Fitting a small binder to cytidylate kinase

The site on this cytidylate kinase from Tessaracoccus posed a problem of mixed chemistry. Oily leucines and phenylalanines lay among arginines and acidic side chains, so a binder had to cover greasy surface without leaving nearby charges short of partners or water.

The target sequence: MSAITVSRKLGSYGGRIAERVAQELGWKFADRPFVDRVISEFGLIRLSELYDKPPTLLDLFNENTAQTIDWMNKTLVTLAAKYDVVILGRGGFAVLKGHSDVFNVLVTAPDEDRVRRVMEDNRVSRGVAAELVERDVDTKTRFVRRYYGENWAAEDSYDLVVDTSQVNEDEAVRRIIDSARDWFGSNGGPKIAEVGVDPILLQTIEQRFEEEVPLYKD

The starting design, a 68-residue minibinder: EEEFDRNDRDDDYPFDERMELLFELYMGGKDSELIDFFAFMFFDDDEYIEFEIRLLELLERRRRREEE

This is the structural model for those sequences.
């Protein structure tokens, strides 16, 4: 079992690159909607005395913030431990730090390139685009620092940094895949695949994948 | 009823509801932790852009009223 985590700056096109990496590897793809559904379904099972239907992440966060973060982290650990998977965002690089079967990627581009892309793609002024780009980085940096003690913005927090002003999308995808394969082939540290997982959470994840059309692997 | 329950569950938590909630948290002066949690965790890139654009518009309208 191997995992690639992808963190991305707004305007880098990292989300679509991550999805394509999963597609080309025939791996599972775990994005925001997938992880949210898992946590909601798991919360219904674990908190059946409080809920008659799956709680929202807001319900769970208001009920018990620490538990909600713990369940999010356990979901990422379970995904990485039991599947070949690309995990988009969610602080995966921090949660899964230090495992030889996990490869952590940051997709970025210079601020000016990202501002221009946001302007053009969304038909907003440069001032609005610059604000969006700045707030994206600030928000992610604050969250990851607060809950994981890690520096989301630091390039040395990642195993690979891909700058989409230097490579096109096809080249970015190929570089991620090739670098991940080299890294998995030569790294001898602890494995996330050896971490014990909650069997109910695993069953919840399995049901979600079985109900979704698999992207590239059956 | 199973299909109605599925709609009531809304596995993706509808964007408009997430948007309104974040506005209420932001405008109500709630804990920045909760705001950061939702901004980081609840939006894909397109949704995040739309939320931020609407937030900036709201803040600009508030600034104009304060100048009057």
């Amino acid at each position: 079992m191997s995992a690639i985590t992808v963190s991305r700056k707004l305007g880098s096109y990292g989300g679509r690159i991550a999805e394509r990496v999963a597609q080309e590897l025939g791996w599972k793809f775990a994005d925001r909607p997938f992880v949210d559904r898992v946590i909601s379904e798991f919360g219904l099972i674990r908190l059946s005395e409080l809920y008659d239907k799956p709680p929202t992440l807001l319900d769970l966060f208001n009920e018990n913030t620490a538990q909600t973060i713990d369940w999010m982290n356990k979901t990422l650990v379970t995904l990485a431990a039991k599947y070949d998977v690309v995990i988009l965002g969610r602080g995966g690089f921090a949660v899964l730090k230090g495992h030889s079967d996990v490869f952590n990627v940051l997709v970025t581009a210079p601020d000016e390139d990202r501002v221009r892309r946001v302007m053009e793609d969304n038909r907003v002024s440069r001032g609005v685009a610059a604000e969006l780009v700045e707030r994206d980085v600030d928000t992610k940096t604050r969250f990851v620092r607060r809950y994981y003690g890690e520096n989301w913005a630091a390039e040395d927090s990642y195993d690979l940094v891909v700058d989409t002003s230097q490579v096109n999308e096809d080249e970015a995808v190929r570089r991620i895949i090739d670098s991940a394969r080299d890294w998995f082939g030569s790294n001898g540290g602890p494995k996330i695949a050896e971490v014990g997982v909650d069997p109910i959470l695993l069953q919840t994840i399995e049901q979600r994948f079985e109900e979704e059309v698999p992207l590239y692997k059956d | 009823e199973e299909e109605f329950d599925r709609n009531d569950r809304d596995d993706d938590y509808p964007f408009d509801e997430r948007m309104e909630l974040l506005f209420e948290l932001y405008m109500g002066g709630k804990d920045s932790e909760l705001i950061d949690f939702f901004a980081f965790m609840f939006f894909d890139d397109d949704e995040y852009i739309e939320f931020e654009i609407r937030l900036l518009e709201l803040l600009e309208r508030r600034r104009r009223r304060e100048e009057e």

Nothing was tested at the bench, and all structures and effects on binding below were computed. A script chose the mutations, applying each step to the best design so far.

The first step was L to R at position 56, where the binder's leucine rested on target V128. The mutation improved predicted affinity and was kept. The arginine formed a salt bridge with target E131, which probably outweighed the repulsion from target R135.

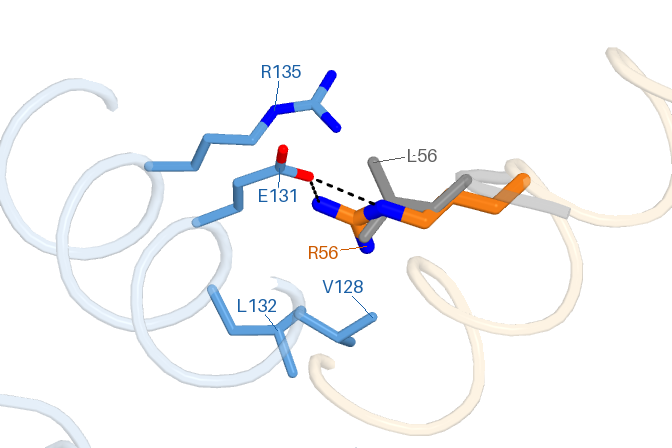
L to R at position 56 beside target V128, E131 and R135, with the old side chain gray, the new one orange and the target's residues blue. These views use one predicted model apiece and draw its polar contacts as dashes; a bond that most other predictions lack is treated as absent in the text.

Next came D to I at position 12, a loop residue that only grazed target T56. Introducing it raised the computed affinity, and it stayed. The binder shifted, laying the isoleucine against target D36, R37 and S40, while its own D11 paired with target R32. Both the added packing and the new charge pair may have helped.

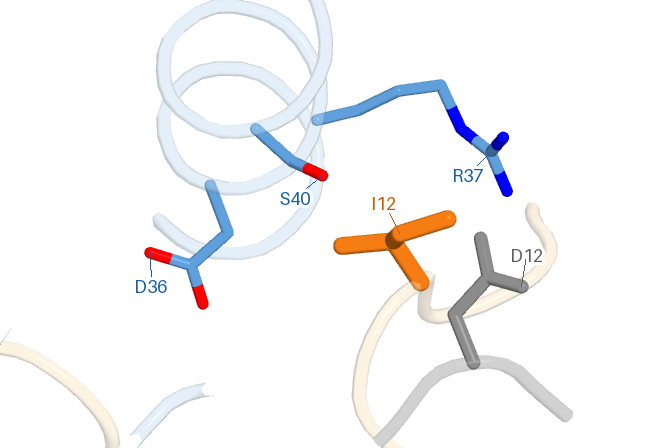
D to I at position 12, with target D36, R37 and S40.

F to M at position 43 replaced a loop residue that brushed target R32. According to the prediction, the binder became better at holding the target, so methionine was carried forward. It too hardly touched R32, and the contacts do not explain the gain.

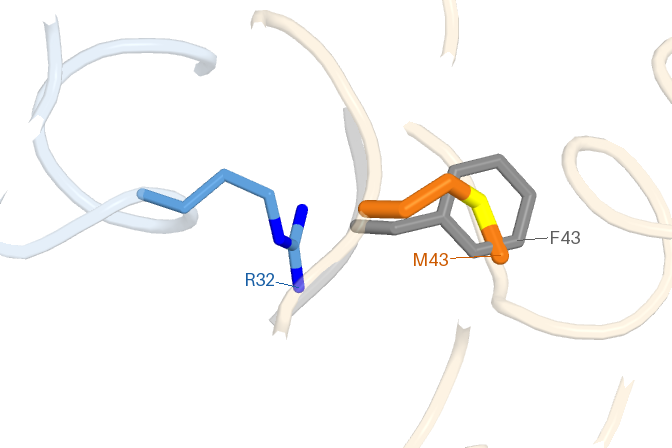
F to M at position 43, with target R32.

The following step combined R to N at position 9, R to G at 18, L to I at 25 and F to Y at 40. Binder R9 had no steady partner, R18 lay by target R32 and L57, L25 touched F61, and F40 nestled among R90, K140, F143 and V144. All told, the variant was predicted to bind much more weakly and was dropped. The pose moved, positions 18 and 25 lost contact, and the tyrosine traded V144 for a hydrogen bond to the target's G91 backbone. No single mutation could be blamed.

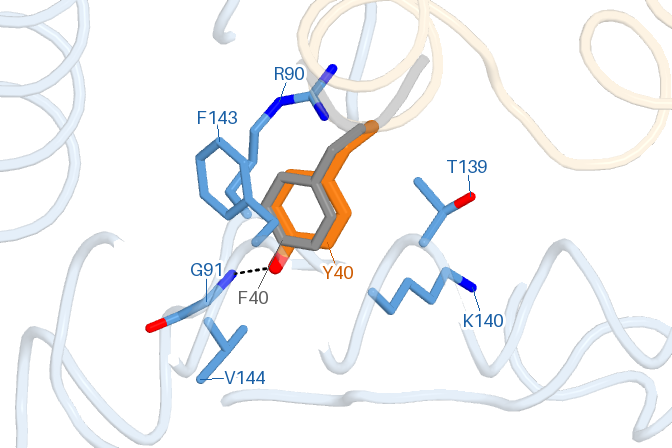
F to Y at position 40, with target R90, G91, K140, F143 and V144.

F to G at position 42 removed a ring lying against target D36, L57 and L60. This sharply weakened predicted affinity and was discarded. The variant could not be placed on the target with confidence. Glycine offers no side chain to pack and tends to loosen helices, either of which could be responsible.

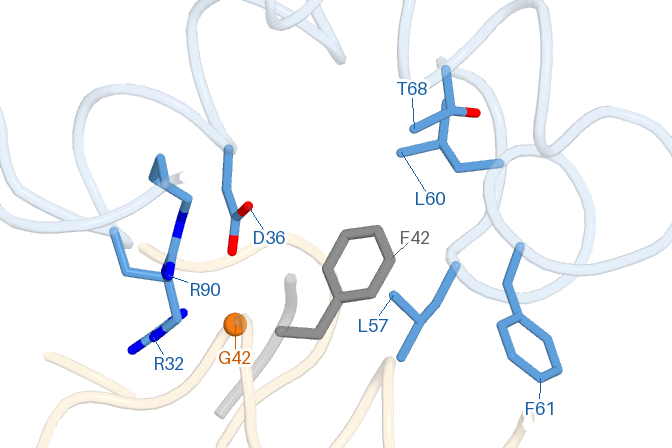
F to G at position 42, laid onto the earlier design's pose, with target D36, L57 and L60.

Then came S to Q at position 32, L to Q at 34, Y to H at 48 and I to V at 49. Binder S32 and Y48 had no steady contacts, L34 touched target F61, and I49 met L10, N122 and L132. Together the mutations raised the modelled affinity, and all were kept. Binder Q32 reached target R142, Q34 stayed on F61, H48 skimmed T139 and V49 retained L10. The added reach at 32 may have helped, but it was not tested alone.

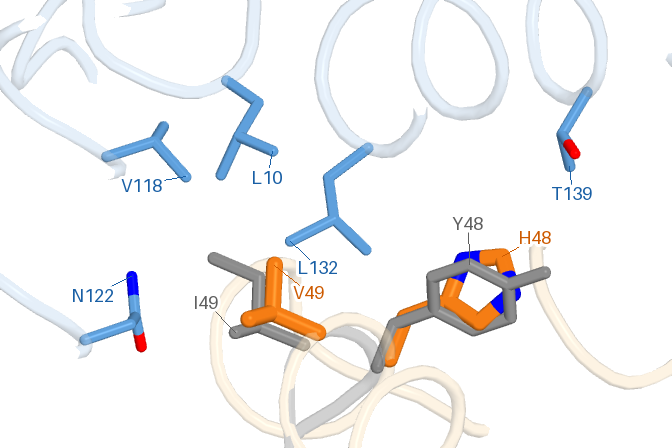
I to V at position 49 and Y to H at 48, with target L10, N122, L132 and T139.

Another step joined R to L at position 9, Y to V at 13, Q to W at 32 and F to Q at 40. Binder R9 was still unpartnered, Y13 hydrogen-bonded to target S40 and the P55 backbone while covering T56, L57 and L60, Q32 touched R142, and F40 filled its pocket. The prediction made this binder far worse at holding the target, and it was set aside. In a shifted pose, the valine had no steady contact and the tryptophan moved to target R135. Binder Q40 hydrogen-bonded to R90 but lost K140 and V144. Giving up both aromatic rings was a plausible cause.

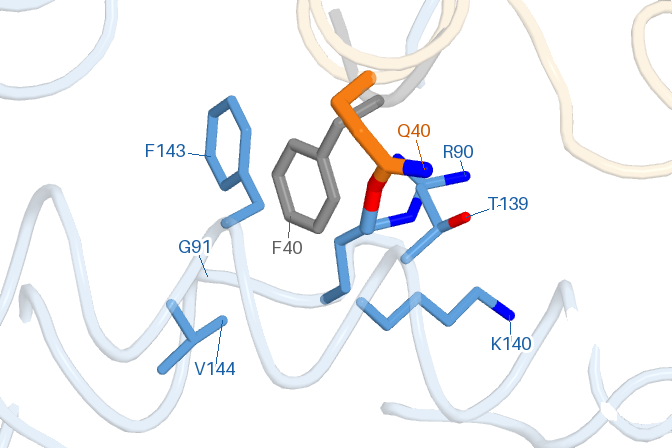
F to Q at position 40, with target R90, T139, K140, F143 and V144.

D to S at position 44 altered a loop residue salt-bridged to target R32. Overall, the variant was expected to bind about the same, and the aspartate stayed. Serine hydrogen-bonded to that arginine, apparently an adequate substitute.

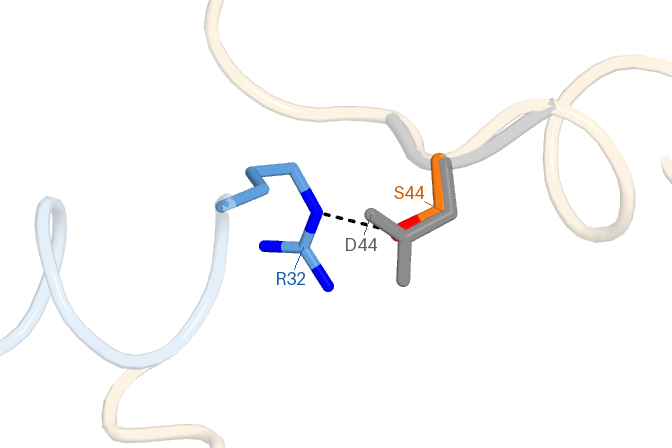
D to S at position 44, with target R32.

L to F at position 21 enlarged a side chain touching target L57 and L58. It weakened predicted affinity and was not kept. The ring met only L58, and binder Y13 lost its hydrogen bonds, suggesting that the bulk disturbed the neighboring loop.

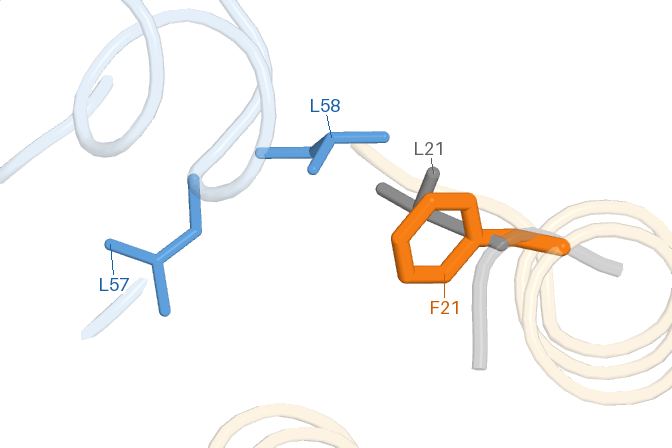
L to F at position 21, with target L57 and L58.

The next step paired A to I at position 39 with F to H at 42. The alanine scarcely reached target T139, and the phenylalanine lay on L57 and L60. Introducing the pair raised the computed affinity, giving a new best design so far. Isoleucine settled against T139, while histidine kept L57 and hydrogen-bonded to target D36. A polar ring may suit this border between oily and charged surface, though either mutation could have supplied the gain.

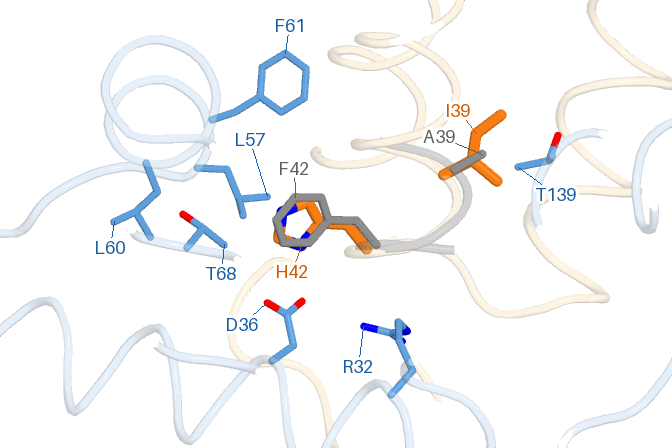
F to H at position 42 and A to I at 39, with target D36, L57, L60 and T139.

R to Q at position 9, Q to I at 32, F to L at 37 and D to Q at 44 came together. Binder R9 was free, Q32 touched target R142, F37 spanned F61, T65, T68, I69, F143 and Y147, and D44 paired with R32. By the prediction, the binder held the target less well, and the set was dropped. Position 32 kept its contact, but leucine missed T68 and Y147, and Q44 lacked the salt bridge. Since serine had been tolerated at 44, the smaller side chain at 37 was a likelier suspect.

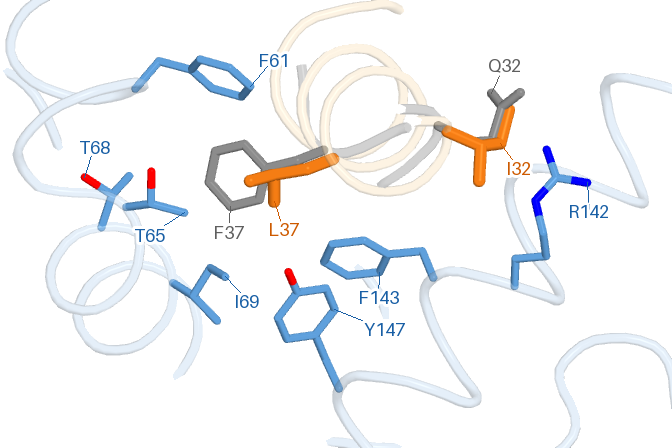
F to L at position 37 and Q to I at 32, with target F61, T68, R142, F143 and Y147.

Y to H at position 13 changed the ring that touched target T56 and L57 and hydrogen-bonded to the P55 backbone. On balance, the variant was modelled to bind more weakly, so tyrosine remained. Histidine kept only L57, probably being too short to reach that backbone.

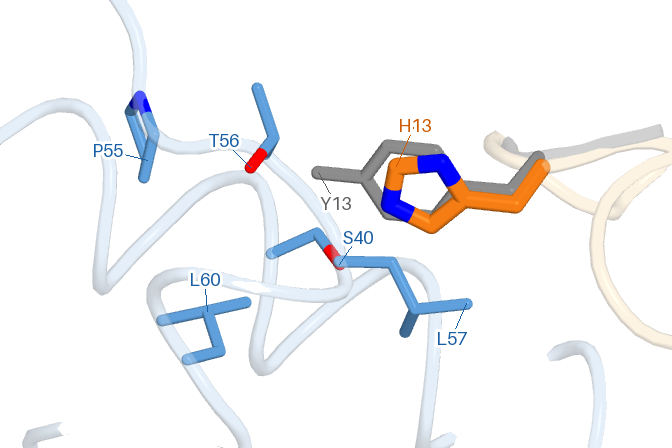
Y to H at position 13, with target P55, T56 and L57.

H to W at position 42 came with E to T at 52. The histidine engaged target D36 and L57, while the glutamate touched L132 and salt-bridged to R135. The pair left predicted affinity about as it was and was not adopted. Tryptophan spread over target L57, L60, F61 and T68, and threonine still touched L132 and R135. Extra packing may have offset the lost polar bonds.

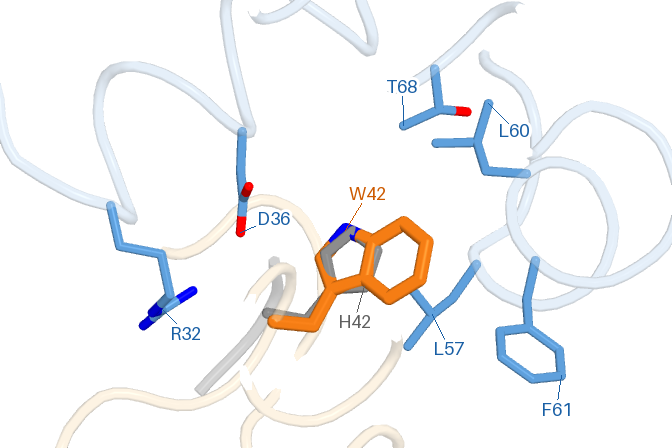
H to W at position 42, with target D36, L57, L60, F61 and T68.

A further step made D to N at position 10, F to W at 38, H to I at 48 and E to N at 52. Binder D10 had a backbone hydrogen bond with target R37, F38 touched F61, and H48 and E52 both met R135. These mutations lowered the expected affinity and were discarded. Tryptophan kept F61, but N10 only grazed the target, I48 lost contact, and N52 swapped the salt bridge for a hydrogen bond. A looser hold on R135 may have contributed.

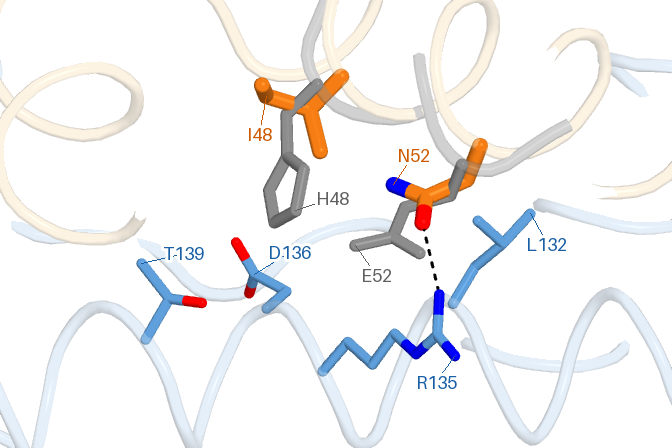
E to N at position 52 and H to I at 48, with target L132 and R135.

F to M at position 38 again changed the ring resting on target F61. The prediction had the binder holding the target less well, so phenylalanine stayed. Methionine found no steady contact, suggesting that a flexible chain could not replace the meeting of two rings.

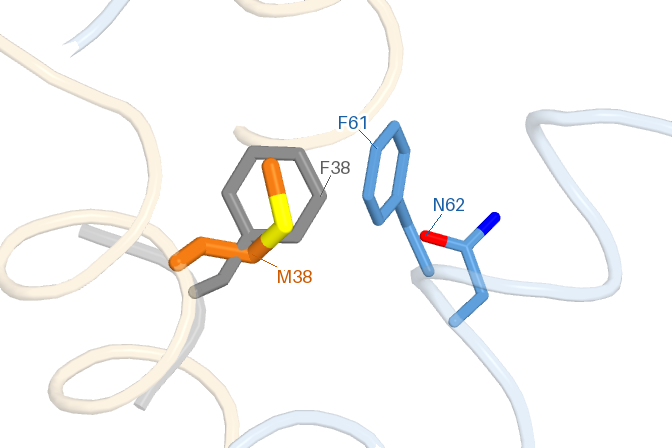
F to M at position 38, with target F61 and N62.

The best design overall was the one that gained I39 and H42. It had a confidently modelled interface and was predicted to bind far better than the start.

Its sequence: EEEFDRNDRDDIYPFDERMELLFELYMGGKDQEQIDFFIFMHMDDDEHVEFEIRLRELLERRRRREEE

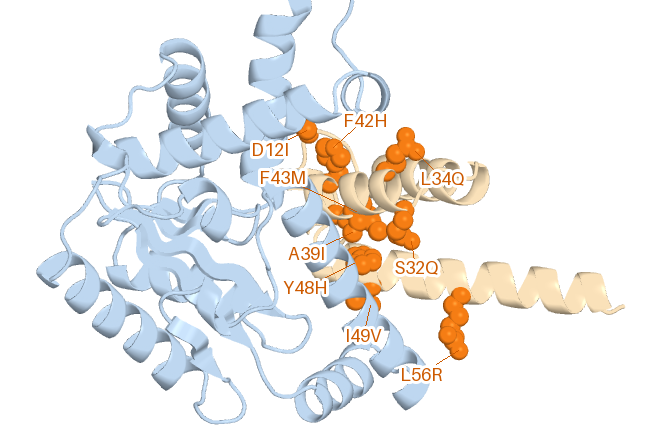
The final complex, with the target pale blue, the binder pale orange and side chains that differ from the start as orange spheres.

For this target, the predictions favor a hydrophobic core of binder F37, F38, F40 and M41 against the surface around target F61, M72, R90 and F143, with Y13 and L21 beside target L57. Single mutations support tyrosine at 13, leucine at 21 and phenylalanine at 38, while the case for the rings at 37 and 40 rests on grouped changes. Position 42 seems to need a substantial side chain, with phenylalanine, histidine and tryptophan all accommodated.

Around that core, the predictions favor isoleucine at 12, methionine at 43 and an arginine at 56 that reaches target E131. Acidic binder residues at 11, 33, 36, 45, 47 and 52 meet the target's arginines, although not every salt bridge is essential, as serine at 44 suggested. The changes to avoid are glycine at 42, a shorter side chain at 13, a bulky ring at 21 and the loss of the ring at 38.